# Side-chain replacements in a nanobody against a Pantoea fimbrial protein

The target is a fimbrial protein from Pantoea, or possibly one domain of it: MNLLEFVSKAGVFCILLSSASAMAFESQITVNAEIDPDYGMLTAQGTPLPQSIDMTYIPSVGLKTWEQDVTFYTNINNTNMVLSLKDDAVITDPSSLNSINLNVSVNGQTITKSGTTFNWAKVFPKGIGRGATLPMTISQDTSKSPVSNIKSAGKYSGTVTLVITKGTSPSTPT

The starting binder is a nanobody of 113 residues: DVQLQASGGGSVQAGGSLRLSCVASQNIDDFVGMGWYRQVPGSQRERVALINPEGTSYAGSVEGRFTISRDNAKNSIYLQMNNLKPEDSAVYYCRAYDYDAYWGQGTQVTVSS

Predicted complex (target, then binder):
Amino acid sequence: MNLLEFVSKAGVFCILLSSASAMAFESQITVNAEIDPDYGMLTAQGTPLPQSIDMTYIPSVGLKTWEQDVTFYTNINNTNMVLSLKDDAVITDPSSLNSINLNVSVNGQTITKSGTTFNWAKVFPKGIGRGATLPMTISQDTSKSPVSNIKSAGKYSGTVTLVITKGTSPSTPT
Amino acid sequence: DVQLQASGGGSVQAGGSLRLSCVASQNIDDFVGMGWYRQVPGSQRERVALINPEGTSYAGSVEGRFTISRDNAKNSIYLQMNNLKPEDSAVYYCRAYDYDAYWGQGTQVTVSS
């Protein structure tokens, strides 16, 4: 509503402003996946993950967590799945060089460059094919990037690349 | 069909406590995990807490104040909510997940200042 009224006067100019000041705070996170050919990952709705997301800034609260349920698929038997990040999850405003660290989580477990092993029997209890649907989040890492340190407007961008690889096989052959 | 029945919501003054319960219609060991989500009008549901064999996890806004637990014999999970703030006011939903997500009806929590 206010935005519409503002636009109608924009030609005039107060505007100066509305264009949003997108300006207050913007974020654009590119989401990539590098998936071993024996695995798949889709949203719970059966679609690819979005290539780009934004995380709204809420004053005094910080970045609103982005959440998405994801379903994993496997073509190999009896093999644990390892999720890792290709690089640290960070967004940066190139004009100020300020950065905000992000935390990526799947099934409540933080994903880092070191990798997190997901147990085969739990994620793929019915074997090859469609596995569990697990909650995924991307959130502000408040231990490294406290809310109090995020005070100014800016245009933040960065890339989160998930990597899915084979882990160890459980020792019980079929 | 999986049925989840949440209860324990209500009204409380800031600083108070509430305990939510969720009873599942089946053995909760059959799920990959369970959790609590909350929703205010006009927003998406947001994760509050998850519990699964790897442990528990919490949203940053509730860490240290809320505790999720489970009782397999009663097919139930719980959310102990301490030191409640007006910002915690929402409809709270129990969730279970395996190949799909299952949601309970929801129970209103209202925290007044």
């Amino acid at each position: 509503m206010n935005l519409l009224e503002f636009v109608s006067k924009a030609g005039v100019f107060c505007i100066l402003l509305s264009s949003a000041s997108a300006m207050a705070f913007e974020s654009q996170i590119t989401v990539n996946a590098e998936i071993d050919p024996d695995y798949g990952m889709l949203t719970a709705q059966g679609t690819p993950l979005p290539q780009s997301i934004d995380m709204t800034y809420i004053p005094s609260v910080g970045l609103k967590t982005w959440e998405q349920d994801v379903t994993f698929y496997t073509n190999i038997n009896n093999t644990n799945m390892v999720l890792s990040l290709k690089d640290d999850a960070v967004i940066t405003d190139p004009s100020s060089l300020n950065s905000i660290n992000l935390n990526v989580s799947v099934n409540g477990q933080t994903i880092t460059k070191s990798g997190t092993t997901f147990n085969w029997a739990k994620v793929f209890p019915k074997g090859i094919g469609r596995g569990a649907t697990l909650p995924m989040t991307i959130s502000q890492d408040t231990s490294k990037s406290p809310v109090s340190n995020i005070k100014s407007a800016g245009k933040y961008s960065g890339t989160v690349t998930l990597v899915i690889t084979k882990g160890t096989s459980p020792s019980t052959p079929t | 069909d999986v049925q989840l029945q949440a209860s324990g919501g209500g009204s409380v003054q800031a600083g108070g406590s509430l305990r939510l319960s969720c009873v599942a219609s089946q053995n909760i060991d059959d799920f990959v995990g369970m959790g609590w989500y909350r929703q205010v009008p006009g927003s998406q549901r947001e994760r509050v807490a998850l519990i699964n064999p790897e442990g528990t996890s919490y949203a940053g806004s509730v860490e240290g104040r809320f505790t999720i637990s489970r009782d397999n014999a009663k097919n139930s999970i719980y959310l102990q909510m301490n030191n409640l703030k007006p910002e915690d006011s929402a409809v709270y939903y129990c969730r279970a997940y395996d190949y799909d997500a299952y949601w309970g009806q929801g129970t209103q929590v209202t925290v007044s200042s």

The site consists mostly of target loops, including N107 to Q109, P125, K126 and R130 to T133. Strands contribute acidic E67 and D69 and nonpolar L134 and P135, while a helix carries K122 and V123. At the start, the binder's CDR3 loop lays Y97 against target L134 and P135, and Y99 against P125, K126 and R130. Binder R95 and D100 form salt bridges with target D69 and R130, respectively.

All structures and outcomes here are computed, not measured. Numbering is sequential along each chain, with no antibody scheme. Each trial alters the best design so far, called the parent.

1. What happens when V32Y enlarges a CDR1 side chain and L50S shrinks one in CDR2? The design ranks far lower. In the parent, V32 touches target L134 and L50 touches P135, whereas the variant cannot be placed reliably. Both nonpolar contacts may suffer, one from crowding and the other from lost surface.

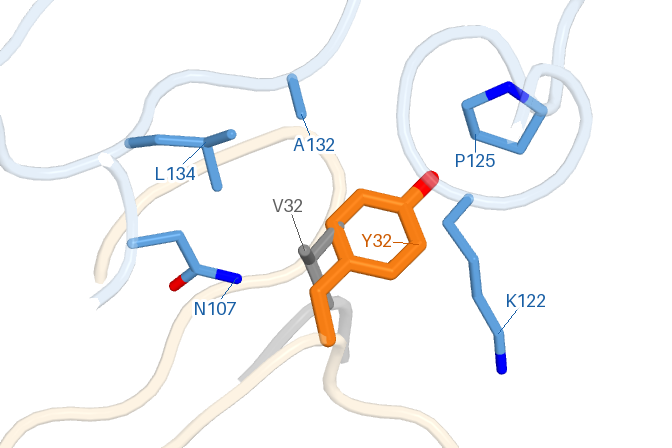
V32Y near target N107, K122 and L134, with the old side chain gray, the new one orange and target residues blue. These views use one predicted model apiece and draw its polar contacts as dashes; only those that persist from model to model count as bonds in the text.

2. How does the binder fare with G55T and D98F? It ranks higher and becomes the parent. T55 rests against target G108, where glycine had no steady contact, and F98 keeps the backbone hydrogen bond to target T133. Binder D29 gains a backbone bond to target K122 and R47 a salt bridge with E67, although binder Y97 loses its bond to N107. The added contacts may outweigh the losses, but neither replacement can be credited alone.

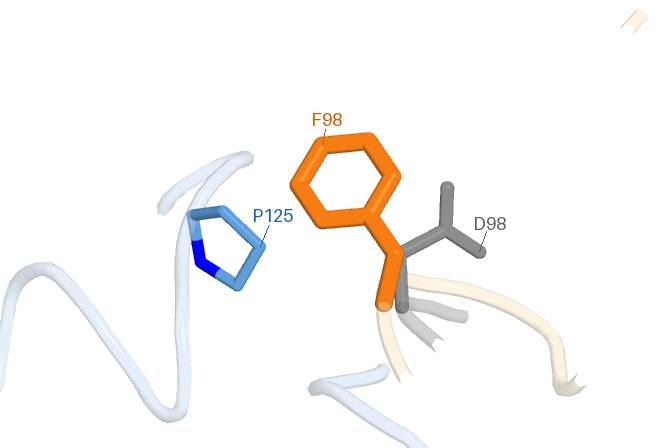
D98F beside target P125.

3. What if S57Y adds a ring while Y99F removes a hydroxyl? The pair is predicted to be very damaging. Binder S57 only grazes target G108 in the parent, while Y99 lies against target K126 and R130 and bonds through its backbone to R130 and T133. No dependable complex emerges for the variant. Phenylalanine could preserve those backbone bonds, so bulk at 57 is a plausible, unproven cause.

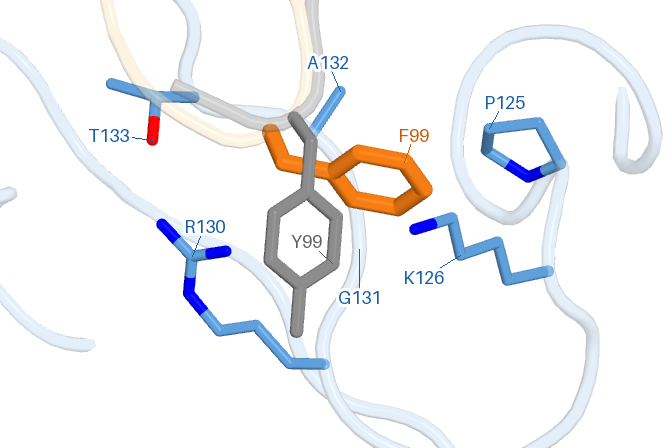
Y99F among target P125, K126 and R130 to T133.

4. Do two added hydroxyls, through G33S and F98Y, make a difference? They are predicted to improve binding, and both are carried forward. S33 hydrogen-bonds to target N107, which glycine scarcely reached, while Y98 retains the backbone bond to target T133. Binder Y97 also gains a bond to target D69, though Y37 loses contact with target E67. A small polar side chain seems well suited to the amide of N107, but its effect is not isolated.

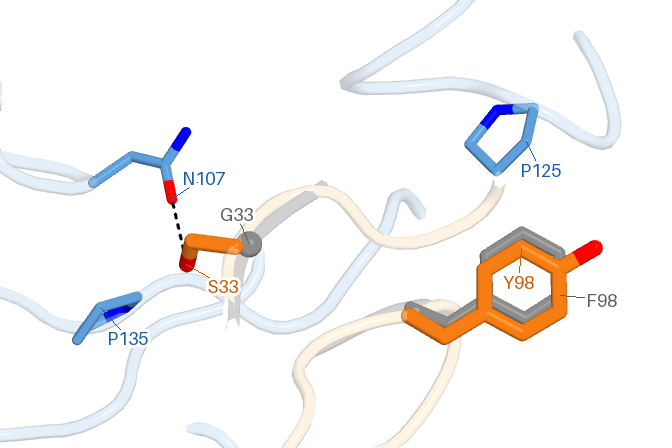
F98Y and G33S with target N107, P125 and P135.

5. Where do F31W and Y97L leave the design? It ranks far below the parent, and its pose shifts. F31 offered a backbone bond to target K122; W31 bonds to N107 instead and lies against N107, K122, V123 and L134. Y97 bonded to target D69 and covered D69, T133, L134 and P135, but leucine reaches only P135. The tryptophan's new contacts probably cannot make up for the missing ring and hydroxyl.

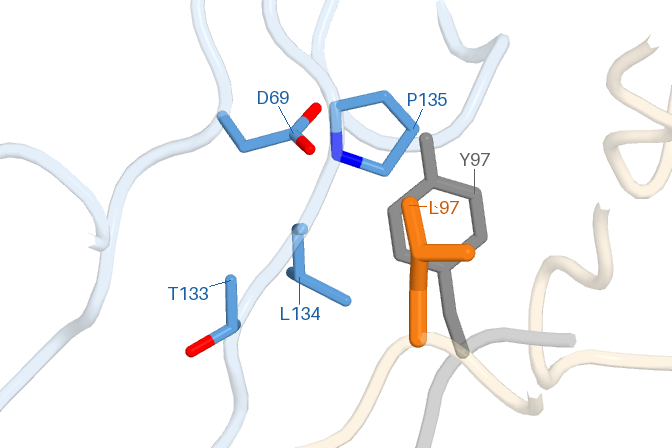
Y97L facing target D69, T133, L134 and P135.

6. How does CDR3 respond to Y99R with A101F? These replacements are predicted to impair binding severely. The parent's Y99 touches target K126 and makes backbone bonds to R130 and T133, while binder A101 sits against T133. The variant's placement is uncertain. Arginine may be repelled by the target's positive K126 and R130, and phenylalanine may need more room than alanine leaves.

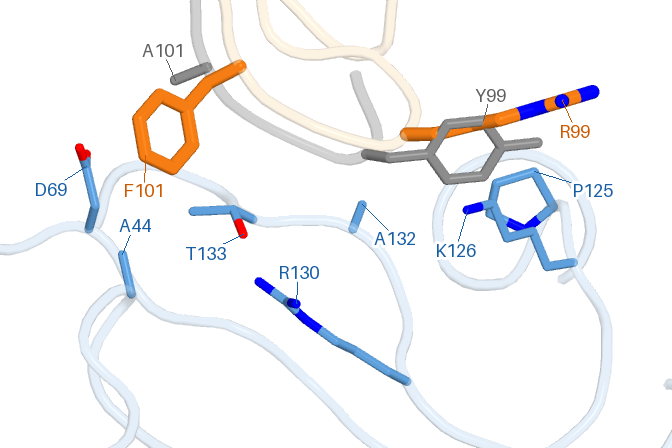
Y99R and A101F near target D69, K126, R130 and T133.

7. What follows from removing two charges with D29N and R95F? The result ranks much lower. In the parent, D29 bonds through its backbone to target K122, and R95 pairs with target D69. The variant yields no trustworthy arrangement to inspect. Asparagine could still make a backbone bond, but phenylalanine cannot form a salt bridge, making R95F the likelier cause.

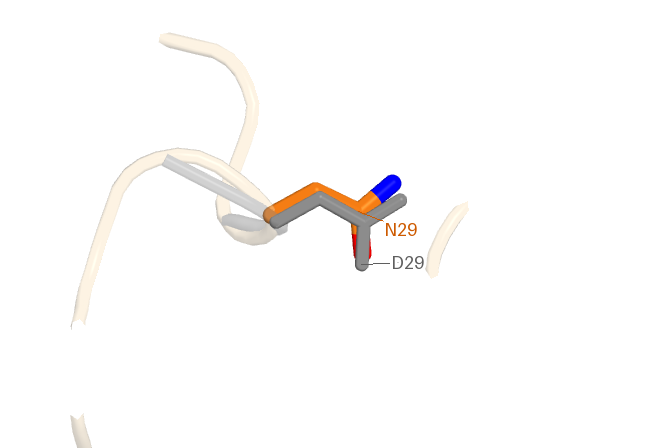
D29N, with the variant laid onto the earlier design's pose and no target residue close enough to draw.

8. Suppose neighboring tyrosines change together, as Y97A and Y98F: what then? Predicted binding is greatly impaired. The parent's Y98 makes only a backbone bond to target T133, as phenylalanine did earlier. Alanine at 97, however, lacks the ring and hydroxyl that meet target D69 and T133 to P135. That loss probably dominates, although the variant settles into no clear position.

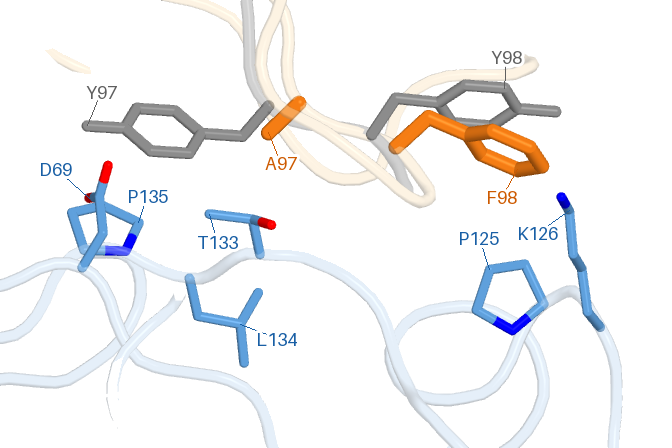
Y97A and Y98F with target D69, P125 and T133 to P135.

9. What do D29L and Y98P do at two positions that bond through their backbones? They are predicted to be highly damaging. L29 merely brushes target K122, and P98 touches target A132 in place of the bond to T133. Backbone bonds from binder F31 to target K122 and from binder Y99 to target R130 also disappear. Proline lacks an amide hydrogen and restricts the chain, so it may disturb how CDR3 lines up with the target.

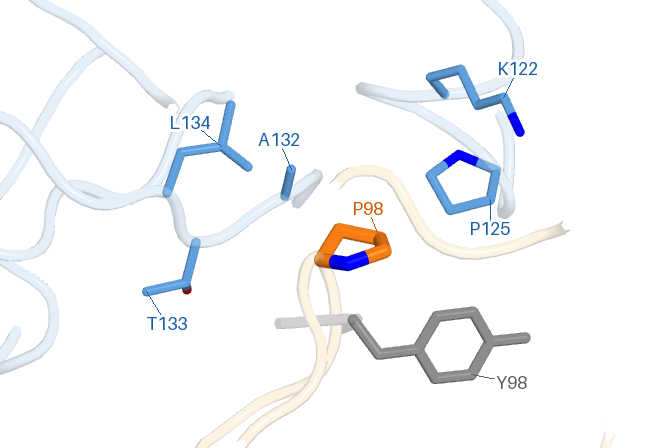
Y98P near target P125, A132 and T133.

10. What comes of moving the acid along CDR1 with D29W and F31D? This design ranks far lower. Both parent residues make backbone bonds to target K122; now W29 has no stable partner, and D31 simply rests against the lysine. Binder V32 leaves target L134, and Y98 loses its bond to target T133, despite new contacts for binder Y99. An acid near a lysine evidently does not guarantee a salt bridge.

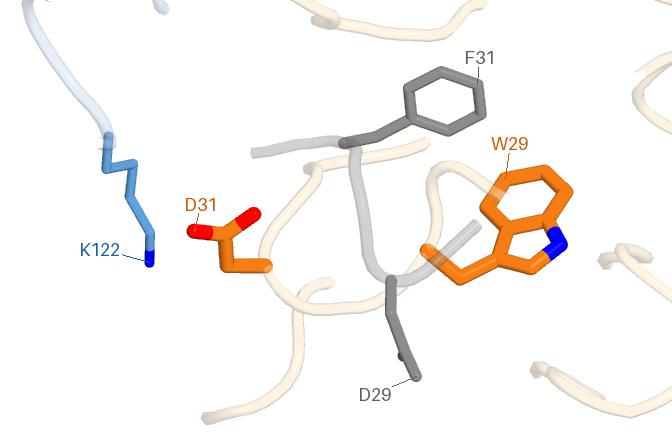
F31D and D29W beside target K122, with the old binder laid onto the new pose.

11. How does Y99F fare when its companion is L50H? The pair ranks lower. H50 touches target N107 and P135 as leucine did. F99 spreads over target P125, K126 and R130 to A132, keeping a backbone bond to T133 but losing the one to R130. That loss, or a more polar residue against P135, may explain the decline. Since a defined complex survives here, S57Y looks more suspect in trial 3.

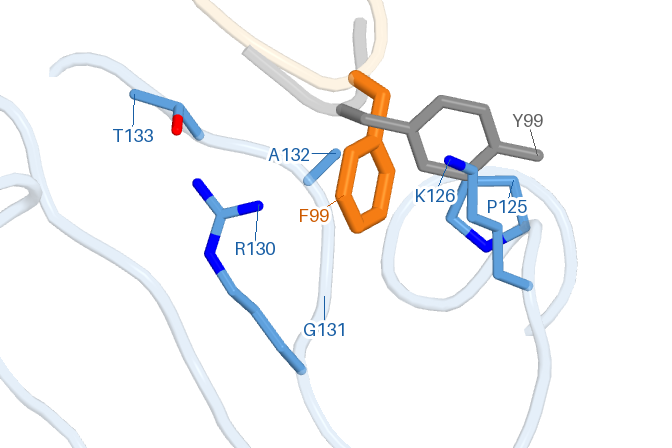
Y99F against target P125, K126 and R130 to T133.

12. What is the effect of S33G and N52D, both facing target N107? They are predicted to impair binding. Glycine gives up the serine's hydrogen bond, while D52 still bonds to N107, whose backbone N52 had engaged. Binder L50 also loses target P135, and T55 loses target G108. This fits a useful role for S33, though the new charge at 52 could contribute too.

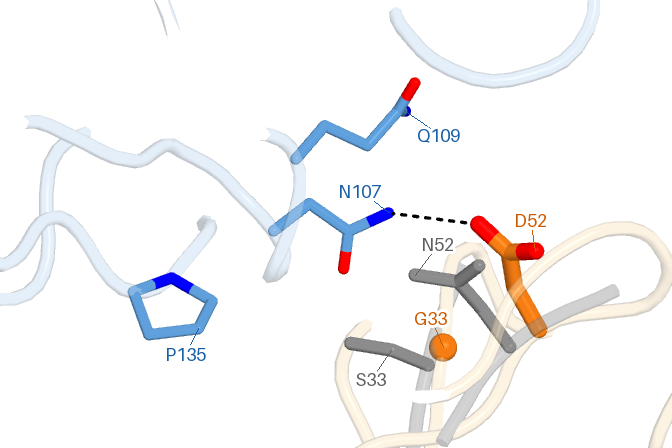
N52D and S33G around target N107, Q109 and P135.

13. And if V32H is combined with Y97R? The design ranks much lower. Both original side chains lie against target L134, and binder Y97 also bonds to target D69. Arginine might seem a natural partner for that acid, yet no convincing complex is found. The nonpolar surface of target L134 and P135 may suit valine and tyrosine better than these more polar replacements.

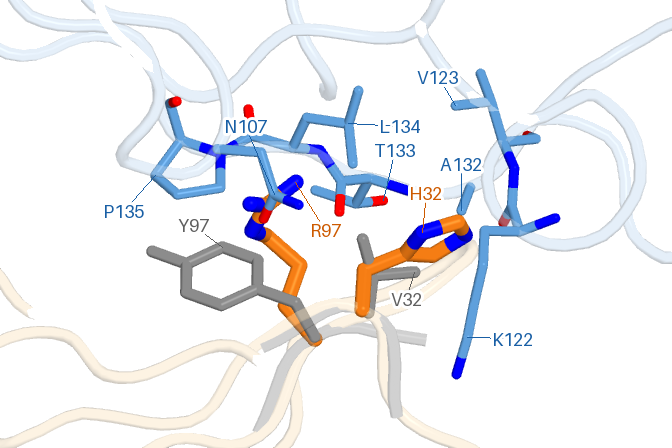
Y97R and V32H near target N107, L134 and P135, with the variant laid onto the earlier design's pose.

14. What does trimming side chains through S33A, E54G and D100G bring? The set is predicted to be strongly damaging. It removes the groups that bond to target N107, touch Q109 and form a salt bridge with R130, respectively. The glycines may also loosen their loops. With the variant's position unresolved, these possible costs cannot be separated.

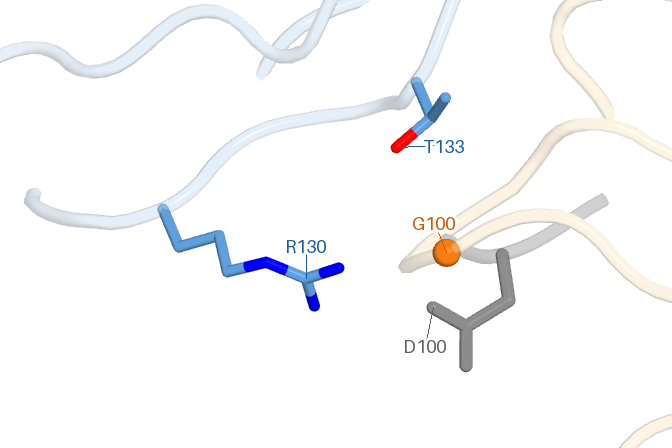
D100G beside target R130 and T133.

15. How does CDR1 take V32T together with S33R? The variant ranks far beneath the parent. Threonine puts a hydroxyl where valine meets target L134, and arginine puts a long, charged chain where serine bonds to target N107. Crowding at 33 is a reasonable guess, but the modelled complex is too uncertain to show it.

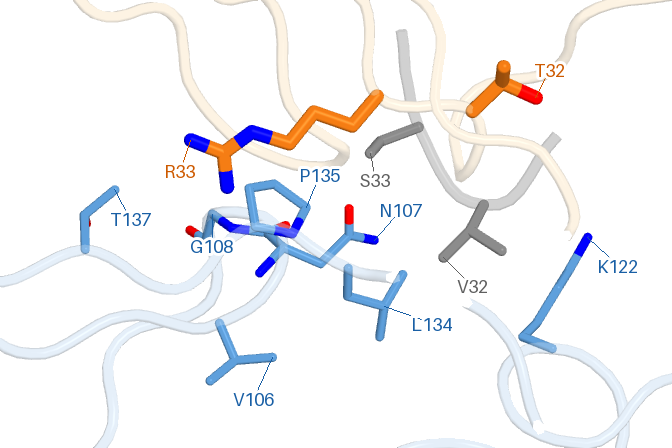
S33R and V32T near target N107, L134 and P135.

16. What happens when F31W returns alongside D29S and N52Q? The combination is predicted to be advantageous and becomes the parent. The pose shifts, and the backbone bonds from 29 and 31 to target K122 go, leaving S29 without a lasting contact. W31 instead bonds through its backbone to target N107 and nestles against N107, K122 and L134. Q52 trades a hydrogen bond for contact with target N107 and G108, and binder R47 gains a salt bridge with target E67. Tryptophan sat similarly in trial 5, suggesting that its broad ring can be useful when binder Y97 is retained, though all three replacements share this result.

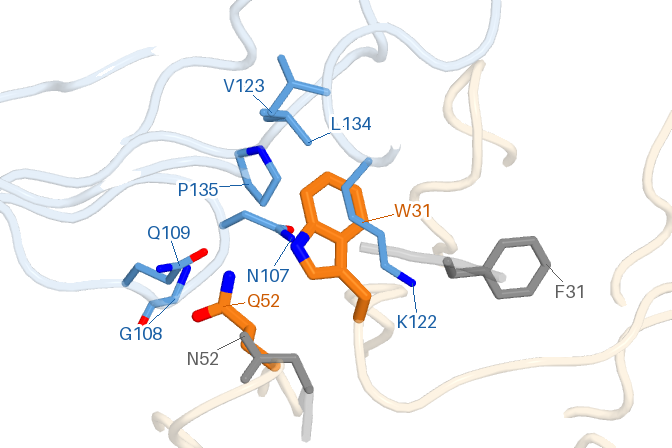
F31W and N52Q with target N107, G108, K122 and L134, the old binder laid onto the new pose.

17. What about introducing charges through S33R, Y97K and Y99D? Together they are predicted to impair binding greatly. In the parent, S33 meets target N107 and P135, Y97 bonds to target D69, and Y99 bonds to target R130, with both rings making broad contact. Lysine and aspartate could complement those target charges, but the variant finds no reliable fit. Charge matching seems a poor substitute for the rings, although S33R may also be responsible.

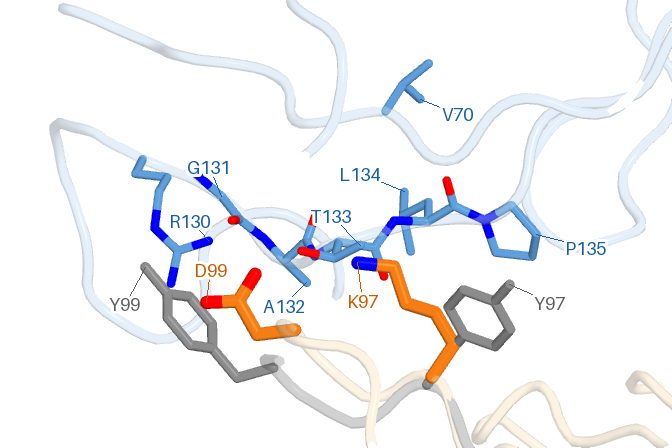
Y99D and Y97K near target R130 to P135, with the variant laid onto the earlier design's pose.

The best design comes from trial 16 and ranks far higher than the start. It carries D29S, F31W, G33S, N52Q, G55T and D98Y, and its interface is predicted with confidence.

Its sequence is: DVQLQASGGGSVQAGGSLRLSCVASQNISDWVSMGWYRQVPGSQRERVALIQPETTSYAGSVEGRFTISRDNAKNSIYLQMNNLKPEDSAVYYCRAYYYDAYWGQGTQVTVSS

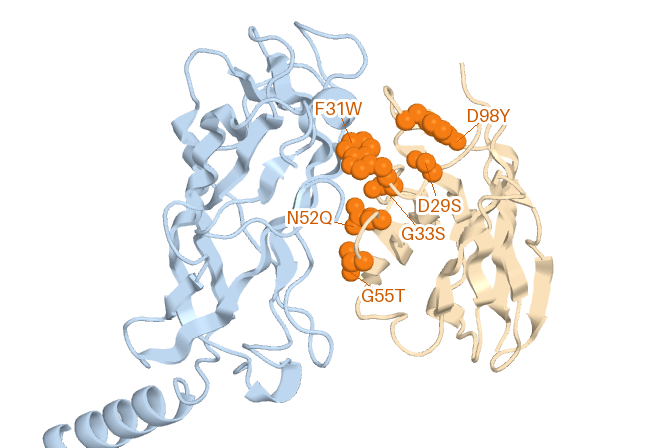
The whole final complex, with the target pale blue, the binder pale orange and side chains that differ from the start as orange spheres.

So what does this target want from a binder? The predictions favor an aromatic CDR3 center, with binder Y97 spanning target D69 and T133 to P135, and Y99 lying along the target loop around R130 while its backbone pairs with T133. Charges flank these rings: binder R95 meets target D69, D100 meets R130, and framework R47 meets E67, to which binder Y37 also bonds. Around target N107, the favored combination is a broad tryptophan at binder position 31, a small hydrogen-bonding serine at 33, and neutral Q52 and T55 against target G108.

The predictions disfavor designs with a small, aliphatic or charged residue at 97, a charge at 99, proline at 98 or arginine at 33, and those that remove the salt bridges at 95 or 100. Because every trial combines replacements, each of these preferences remains an inference about its position.